A minibinder against a bacterial C_GCAxxG_C_C family protein

A methionine in a loop beside a cysteine stood out at the binding site on this bacterial C_GCAxxG_C_C family protein, with several side chains of the 73-residue starting minibinder gathered around it. All structures and binding outcomes described here are computational predictions, not experimental measurements.

Target sequence: MESKIREAVDKKISGKYNCAQAVACSYADVVQSDEDALYNAAAAFGAGMGCMEGTCGAIVGAGIVLGLKYKDKARAMKALKQVLLAFKQRNGCTICKQLKGLETKKVVRECNDCVADAAEFLENVLTAE

Starting binder sequence: LRALARRLVLEDSADSFEALQELLRASTSEDSIAQIAETVFALKNYTYISAVFDHLSNVPPPSRERIYKRIGF

The two are predicted to dock like this:
Amino acid sequence: MESKIREAVDKKISGKYNCAQAVACSYADVVQSDEDALYNAAAAFGAGMGCMEGTCGAIVGAGIVLGLKYKDKARAMKALKQVLLAFKQRNGCTICKQLKGLETKKVVRECNDCVADAAEFLENVLTAE
Amino acid sequence: LRALARRLVLEDSADSFEALQELLRASTSEDSIAQIAETVFALKNYTYISAVFDHLSNVPPPSRERIYKRIGF
């Protein structure tokens, strides 16, 4: 599988995709899905579910890809758990407001880096057996 | 610039959220971006705060760090 990490980051940088859309849409060919379908499925999950209280949108976008790849709830959940735990191990947190340091006043991870991390961990799962 | 950003956040509609994002993208100077960020953070609407963080990730690191200082980070 050709890496899509740069594509995901470029989509996010363009301003046309939120973090969830940027990750999900980059794997449209991998899951043989229409990009518009992924765009709309992921749309609501940007910005920590619109209020920074939710899980990083990039991780949610990875979950959409895994669901469409496996079409099996148990496999998809196990795979996303691996992505989430790897993300948490690298960054220390997975919640949008924590990643941006709203309470601590110290940003933990920038949005574009969160996209790159989630895409990397997604690809690690997709290329493993 | 501050007055416009404030009005968009207080309106808090789908159109005003899109307009705030466009305002950030159209702002080419560090000072303009910082004025929008200061205004949005003062109003404490997390949806609009997230749009500021989203845009700041695209800003070159030295400029981004100076903006963070202006908003108290």
């Amino acid at each position: 599988m050709e890496s899509k990490i740069r594509e995901a980051v470029d989509k996010k940088i363009s301003g046309k995709y939120n973090c969830a859309q940027a990750v999900a849409c980059s794997y449209a060919d991998v899951v043989q899905s229409d990009e518009d379908a992924l765009y709309n499925a992921a749309a609501a999950f940007g910005a920590g579910m619109g209020c920074m209280e939710g899980t990083c949108g990039a991780i949610v976008g990875a979950g959409i890809v895994l669901g469409l790849k496996y079409k099996d709830k148990a496999r998809a959940m196990k795979a996303l758990k691996q992505v989430l735990l790897a993300f948490k191990q690298r960054n220390g947190c997975t919640i949008c407001k924590q990643l941006k340091g709203l309470e601590t006043k110290k940003v933990v991870r920038e949005c574009n880096d969160c996209v790159a991390d989630a895409a990397e961990f997604l690809e690690n799962v997709l290329t493993a057996e | 610039l501050r007055a416009l950003a404030r009005r968009l956040v207080l309106e808090d509609s789908a159109d005003s959220f899109e307009a705030l994002q466009e305002l950030l993208r159209a702002s080419t100077s560090e000072d303009s971006i910082a004025q929008i960020a200061e205004t949005v953070f003062a109003l404490k609407n997390y949806t609009y705060i997230s749009a500021v963080f989203d845009h700041l990730s695209n800003v070159p690191p030295p400029s981004r760090e100076r903006i963070y200082k202006r908003i108290g980070f």

The binder's fourth helix supplied most of the starting interface. Its Y46, I49, S50 and F53 surrounded the target methionine, M52, while D54, S57 and N58 made polar contacts with target K12, I13, C111 and N112. In the fifth helix, binder R64 and Y68 met target E110, and the terminal F73 rested against target G101, K105 and V107. Each trial was compared with the working design, the best one found up to that point.

Trial 1 introduced S50F in the fourth helix and was expected to enhance affinity. The serine had touched target A47 and M52; phenylalanine kept both and extended to C96 and C111. A large nonpolar ring probably filled space among these sulfur-containing side chains that serine had left empty, outweighing a lost hydrogen bond between binder N58 and the target I13 backbone. S50F was carried forward.

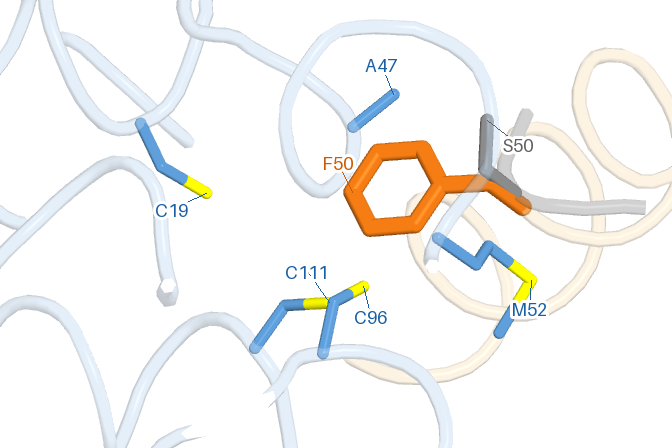
S50F near target A47, M52, C96 and C111, with the old side chain in gray, the new one in orange and target residues in blue. Only one of the repeated predictions is pictured each time, with dashes for its possible hydrogen bonds; the text follows the consensus of the predictions, so the two can differ.

Trial 2 combined Y46M, F53M and S57T, all in the fourth helix, and a large reduction in affinity was expected. Binder M46 kept the tyrosine's partners, but M53 lost target M52 and L102, retaining only K100. T57 stayed against target C111 and N112 with fewer hydrogen bonds than serine had made. Either loss could have mattered, and the set was discarded.

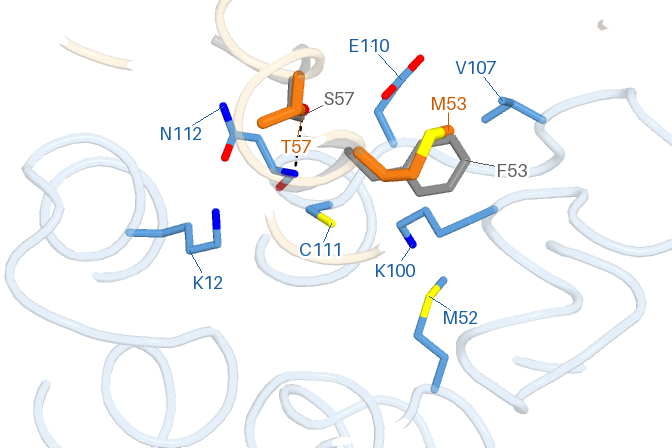
S57T and F53M with target M52, K100, C111 and N112.

In trial 3, Y46P, D54I and F73L together were expected to reduce affinity sharply. The binder could not be placed reliably, so the new contacts were unknown. Proline can disrupt a helix, isoleucine cannot form the salt bridge that binder D54 made with target K12, and leucine lacks the flat ring of F73. Their separate effects were unresolved.

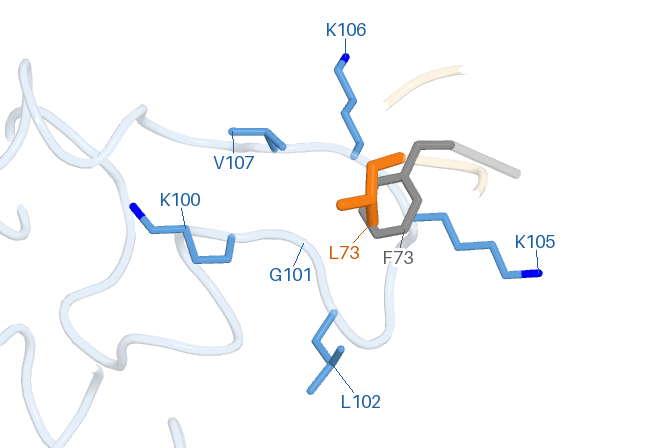
F73L with target G101, K105 and V107.

Trial 4 tested Y46M alone, with affinity expected to stay about the same. Methionine covered target C51, M52 and L102 as tyrosine had, and also reached K97. A flexible nonpolar chain apparently served as well as a ring here, which pointed to the other mutations as the likelier problem in trial 2. The working design kept Y46.

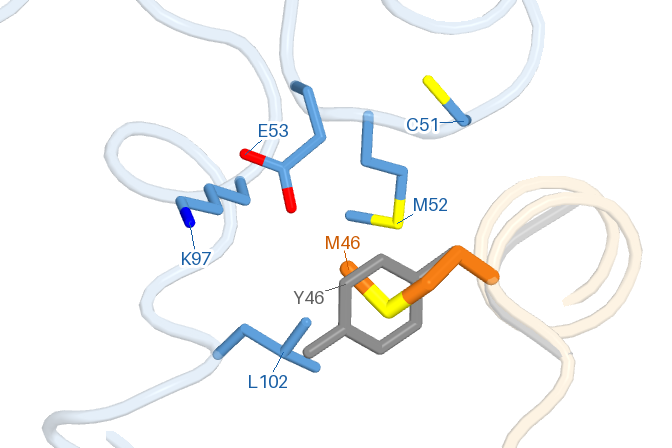
Y46M with target C51, M52, K97 and L102.

Trial 5 made F41L in the third helix with Y46F and N58I in the fourth, and was expected to reduce affinity greatly. Binder F41 had only grazed target L102, and leucine made no lasting contact; F46 preserved the tyrosine's contacts. I58 still touched target I13 but could not hydrogen-bond to N112, and binder D54 and S57 each lost a backbone hydrogen bond. Erosion of this polar network was a plausible cause, although no mutation was isolated.

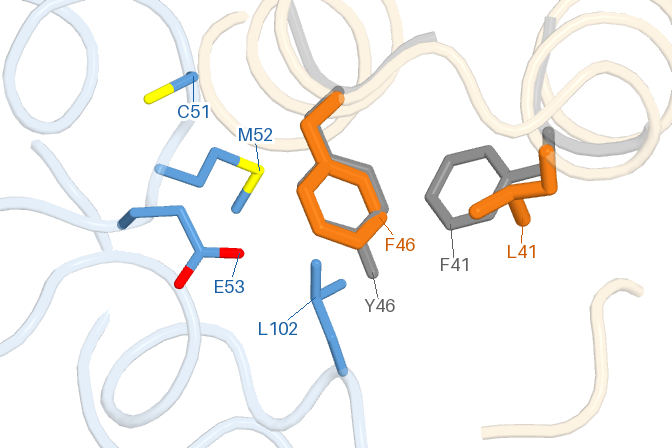
Y46F and F41L with target C51, M52 and L102.

Trial 6, D54Q, gave a large expected reduction in affinity. Glutamine lay against target K12 and kept the backbone hydrogen bond to it, but the salt bridge disappeared. Binder N58 regained its bond to the target I13 backbone. The neutral amide seemingly gave up the charge pairing without adding enough contact in exchange, and D54 was retained.

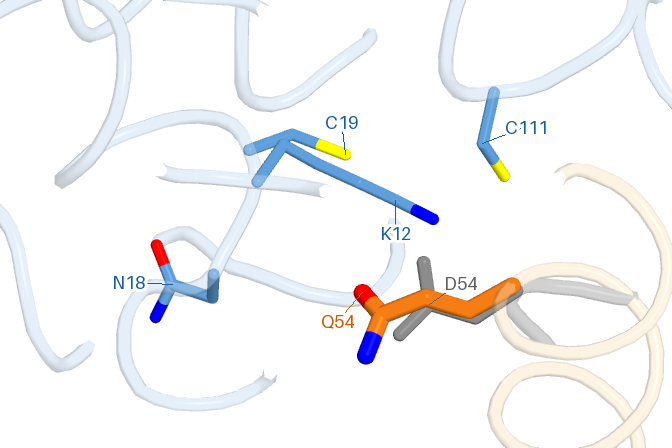
D54Q with target K12, N18 and C19.

In trial 7, F73I at the binder's C-terminus was expected to reduce affinity substantially. Phenylalanine had spanned target G101, K105 and V107, whereas isoleucine reached only K105. Nonpolar character alone appeared insufficient, perhaps because a short, branched side chain could not lie across this target loop as a ring did.

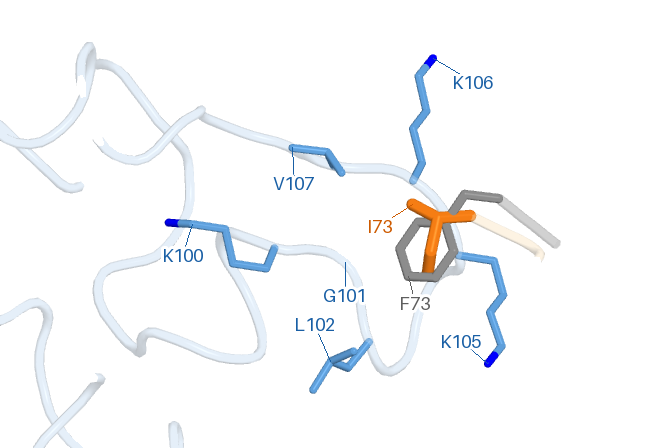
F73I with target G101, K105 and V107.

Trial 8 brought together F53D, D54Y and S57Y, for which a steep fall in affinity was expected. No dependable binding arrangement emerged. The set put a charge at a nonpolar contact, removed the salt bridge to target K12 and placed a bulky ring where serine had fitted against target C111 and N112. The result could not be assigned to any one of them.

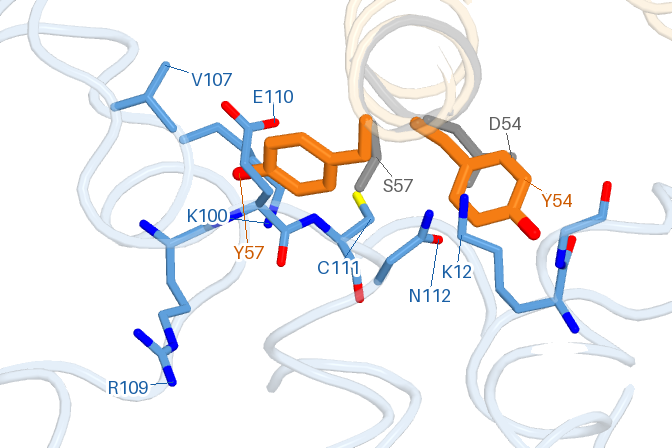
S57Y and D54Y, laid onto the earlier design's pose, with target K12, I13, C111 and N112.

Trial 9 took F53D on its own, and this too was expected to reduce affinity greatly. The model again failed to settle on a position for the binder. Phenylalanine had lain against target M52, K100 and L102, and a short carboxylate probably suited this largely nonpolar surface poorly, despite the nearby lysine. This mutation could have been enough to explain trial 8.

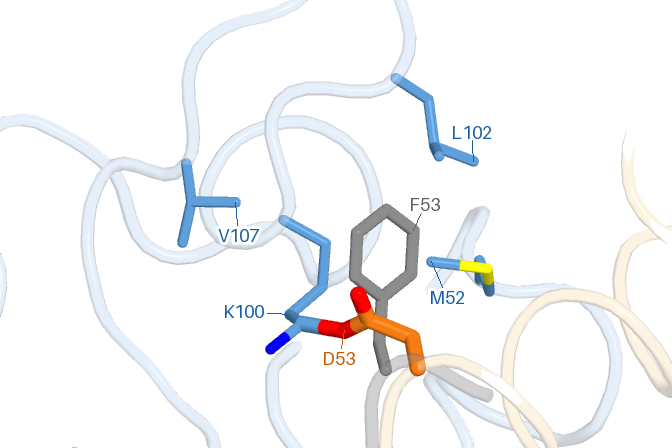
F53D with target M52, K100 and L102.

Trial 10 placed G72W in the binder's terminal loop and was expected to reduce affinity. Where glycine had only brushed target K105, tryptophan covered K105, K106 and V107. However, the adjacent binder F73 lost its contacts with target G101, K105 and V107. The new ring appeared to displace a better-placed one, so G72 was kept.

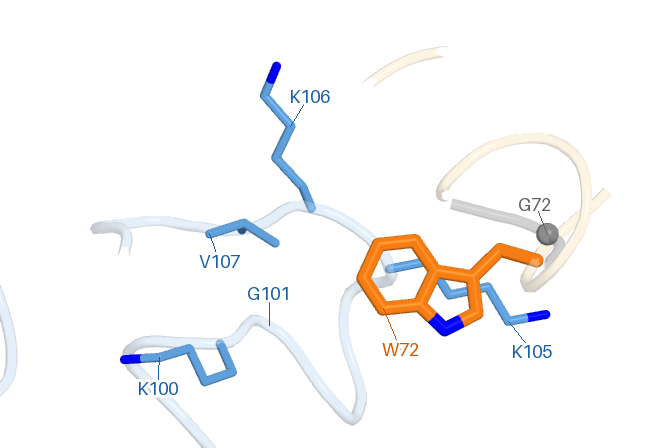
G72W with target G101, K105, K106 and V107.

Trial 11 combined I49M and D54Y in the fourth helix with R64K in the fifth, and was expected to enhance affinity. Binder Y54 gave up the salt bridge but kept its backbone hydrogen bond to target K12, added hydrogen bonds to the backbones of K12 and Y17, and lay against K12, G15 and C19. Binder N58 gained hydrogen bonds to target K12 and the I13 backbone. The side chain at binder position 49 switched from target M52 to L102, and K64 preserved the salt bridge to target E110. Binder Y68 lost contact with E110, while an unfavorable approach of binder E65 to that glutamate also disappeared.

Tyrosine's combination of a broad ring and a hydroxyl may have repaid the lost charge in a way that glutamine had not, but the gain belonged to the set as a whole. All three mutations entered the working design.

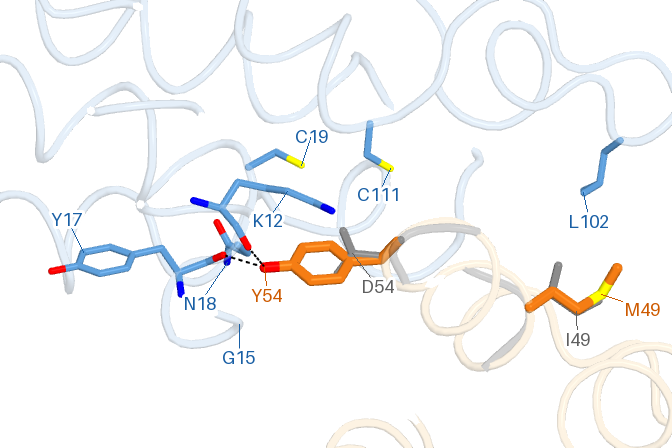
D54Y and I49M with target K12, G15, Y17, C19 and L102.

For trial 12, N58L, Y68S and F73W, a large reduction in affinity was expected. The modelled complex was too uncertain to yield contacts. Leucine could not reproduce the hydrogen bonds of binder N58, serine removed the ring that had met target V107, and tryptophan enlarged the terminal side chain. Any of these might have contributed.

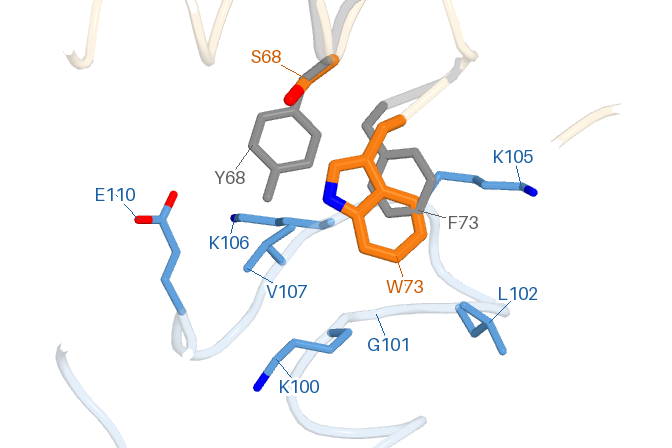
F73W and Y68S, laid onto the earlier design's pose, with target G101, K105, V107 and E110.

Trial 13, F73Y, was expected to leave affinity essentially unchanged. Tyrosine retained the contacts with target G101, K105 and V107, added K106, and hydrogen-bonded to the backbones of K100 and G101. Binder M49 meanwhile lost target L102. The shared ring probably explained the tolerance, while the added hydrogen bonds brought no evident net benefit. F73 stayed in place.

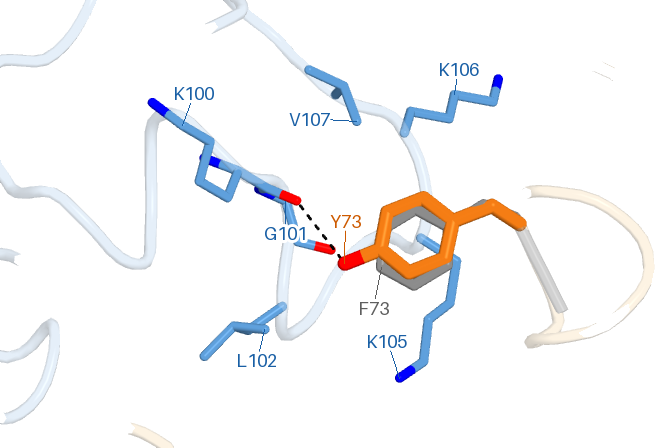
F73Y with target K100, G101, K105, K106 and V107.

In trial 14, F53V was expected to reduce affinity by a wide margin. Valine kept target K100 but no longer reached M52 or L102. Binder F41 picked up target L102, and Y54 exchanged target G15 for C111, evidently without compensating. Valine was probably too short to bridge the surface that phenylalanine had covered.

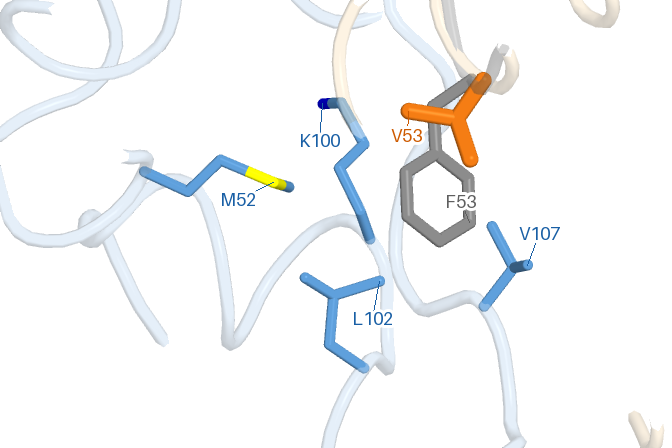
F53V with target M52, K100 and L102.

Trial 15 introduced R25K in the second helix along with N58E and F73M; the expected reduction in affinity was large. No trustworthy placement was obtained. Binder R25 had been peripheral, just reaching target S14 and G15. The other mutations altered better-connected positions, replacing the N58 amide with a longer acid and removing the F73 ring, which made them likelier but unproven causes.

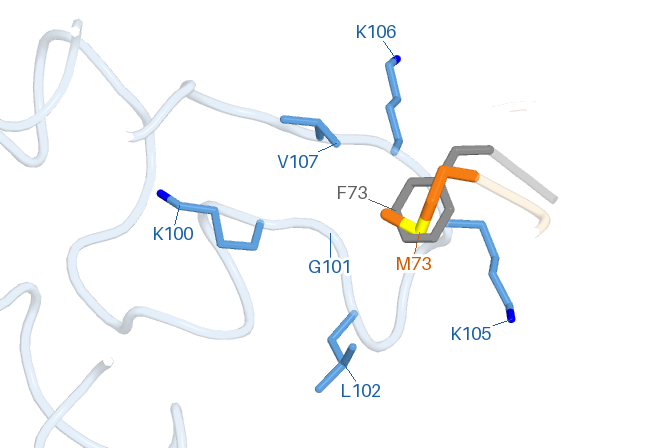
F73M with target G101, K105 and V107.

Trial 16 tested F53A, which was expected to reduce affinity severely. Like valine, alanine touched only target K100, and binder Y54 again shifted from target G15 to C111. Binder S57 also lost some contact with target N112. These changes suggested that the ring both covered target M52 and L102 and helped seat the neighboring residues of its own helix.

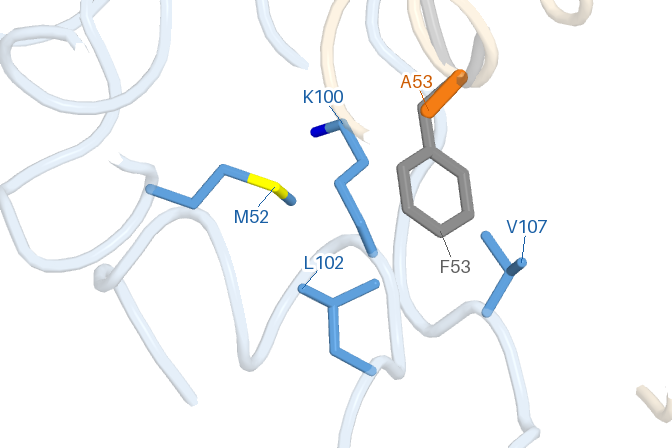
F53A with target M52, K100 and L102.

Trial 17 combined F50R, F53I and F73M, and affinity was expected to drop sharply. The binder's position was left undetermined. Three interface rings had been removed at once, one of them replaced by a charged side chain where phenylalanine had met target A47, M52, C96 and C111. The outcome fitted a need for aromatic packing but did not separate the positions.

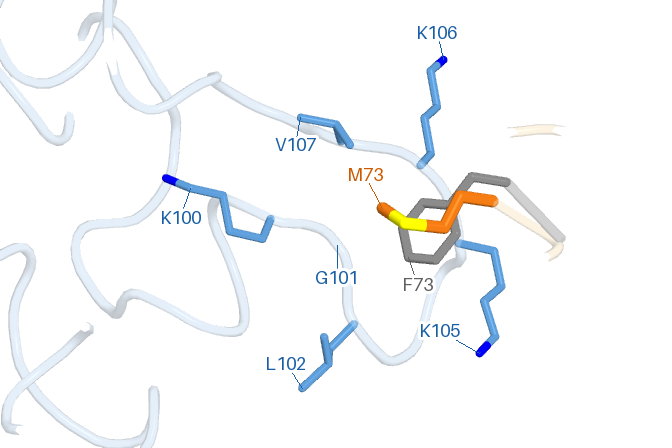
F73M, laid onto the earlier design's pose, with target G101, K105 and V107.

Trial 18 made K64I in the fifth helix and was expected to reduce affinity greatly. No reliable complex was predicted. Lysine, like arginine before it, had lain against target E110 and formed a salt bridge, which the shorter, uncharged isoleucine could not supply. This charge pair probably helped anchor the binder, and K64 was retained.

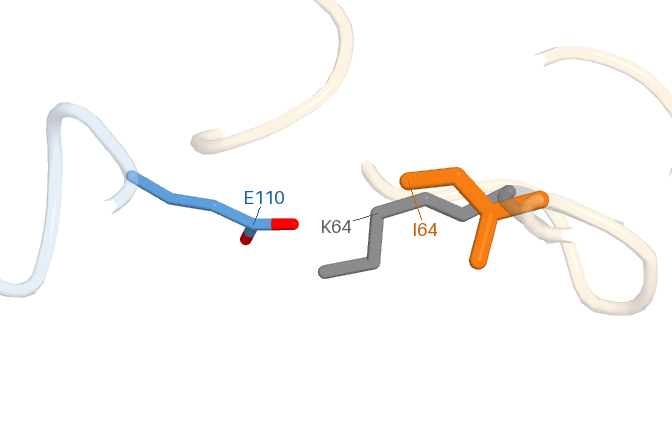
K64I, laid onto the earlier design's pose, with target E110.

The best design overall was the one from trial 11, carrying I49M, S50F, D54Y and R64K. Its interface was modelled with confidence, and it was expected to have higher affinity than the starting binder.

Final binder sequence: LRALARRLVLEDSADSFEALQELLRASTSEDSIAQIAETVFALKNYTYMFAVFYHLSNVPPPSKERIYKRIGF

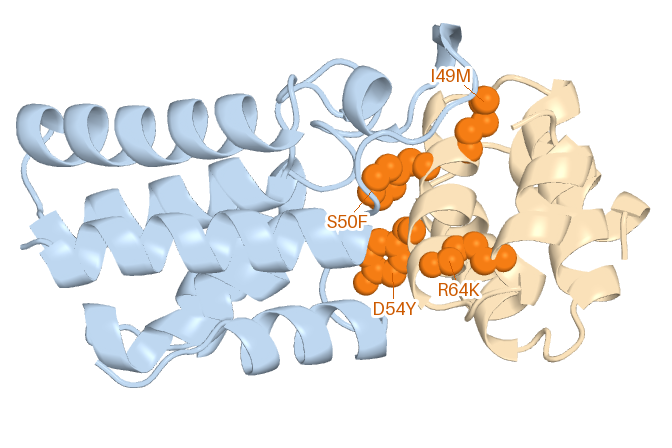
The whole final complex, with the target in pale blue, the binder in pale orange and the side chains that differ from the start as orange spheres.

Taken together, the predictions favored an aromatic core on the binder's fourth helix: F50 against target A47, M52, C96 and C111, and F53 across target M52, K100 and L102. Position 53 tolerated none of the replacements tried. Binder position 46 accepted either tyrosine or methionine over target C51, M52 and L102. At position 54, the best design used tyrosine to combine packing with hydrogen bonds to the target backbone around K12 and Y17, although its benefit was seen only alongside M49 and K64.

Around this core, the predictions favored a positive side chain at binder position 64 opposite target E110, and phenylalanine or tyrosine at position 73 over target G101, K105 and V107. They also supported keeping the hydrogen-bonding binder residues S57 and N58 near target N112, though these were changed only in combinations. The changes to avoid were a small or acidic residue at binder position 53, glutamine at 54, isoleucine at 64 or 73, and a bulky residue at 72 that could displace the terminal ring.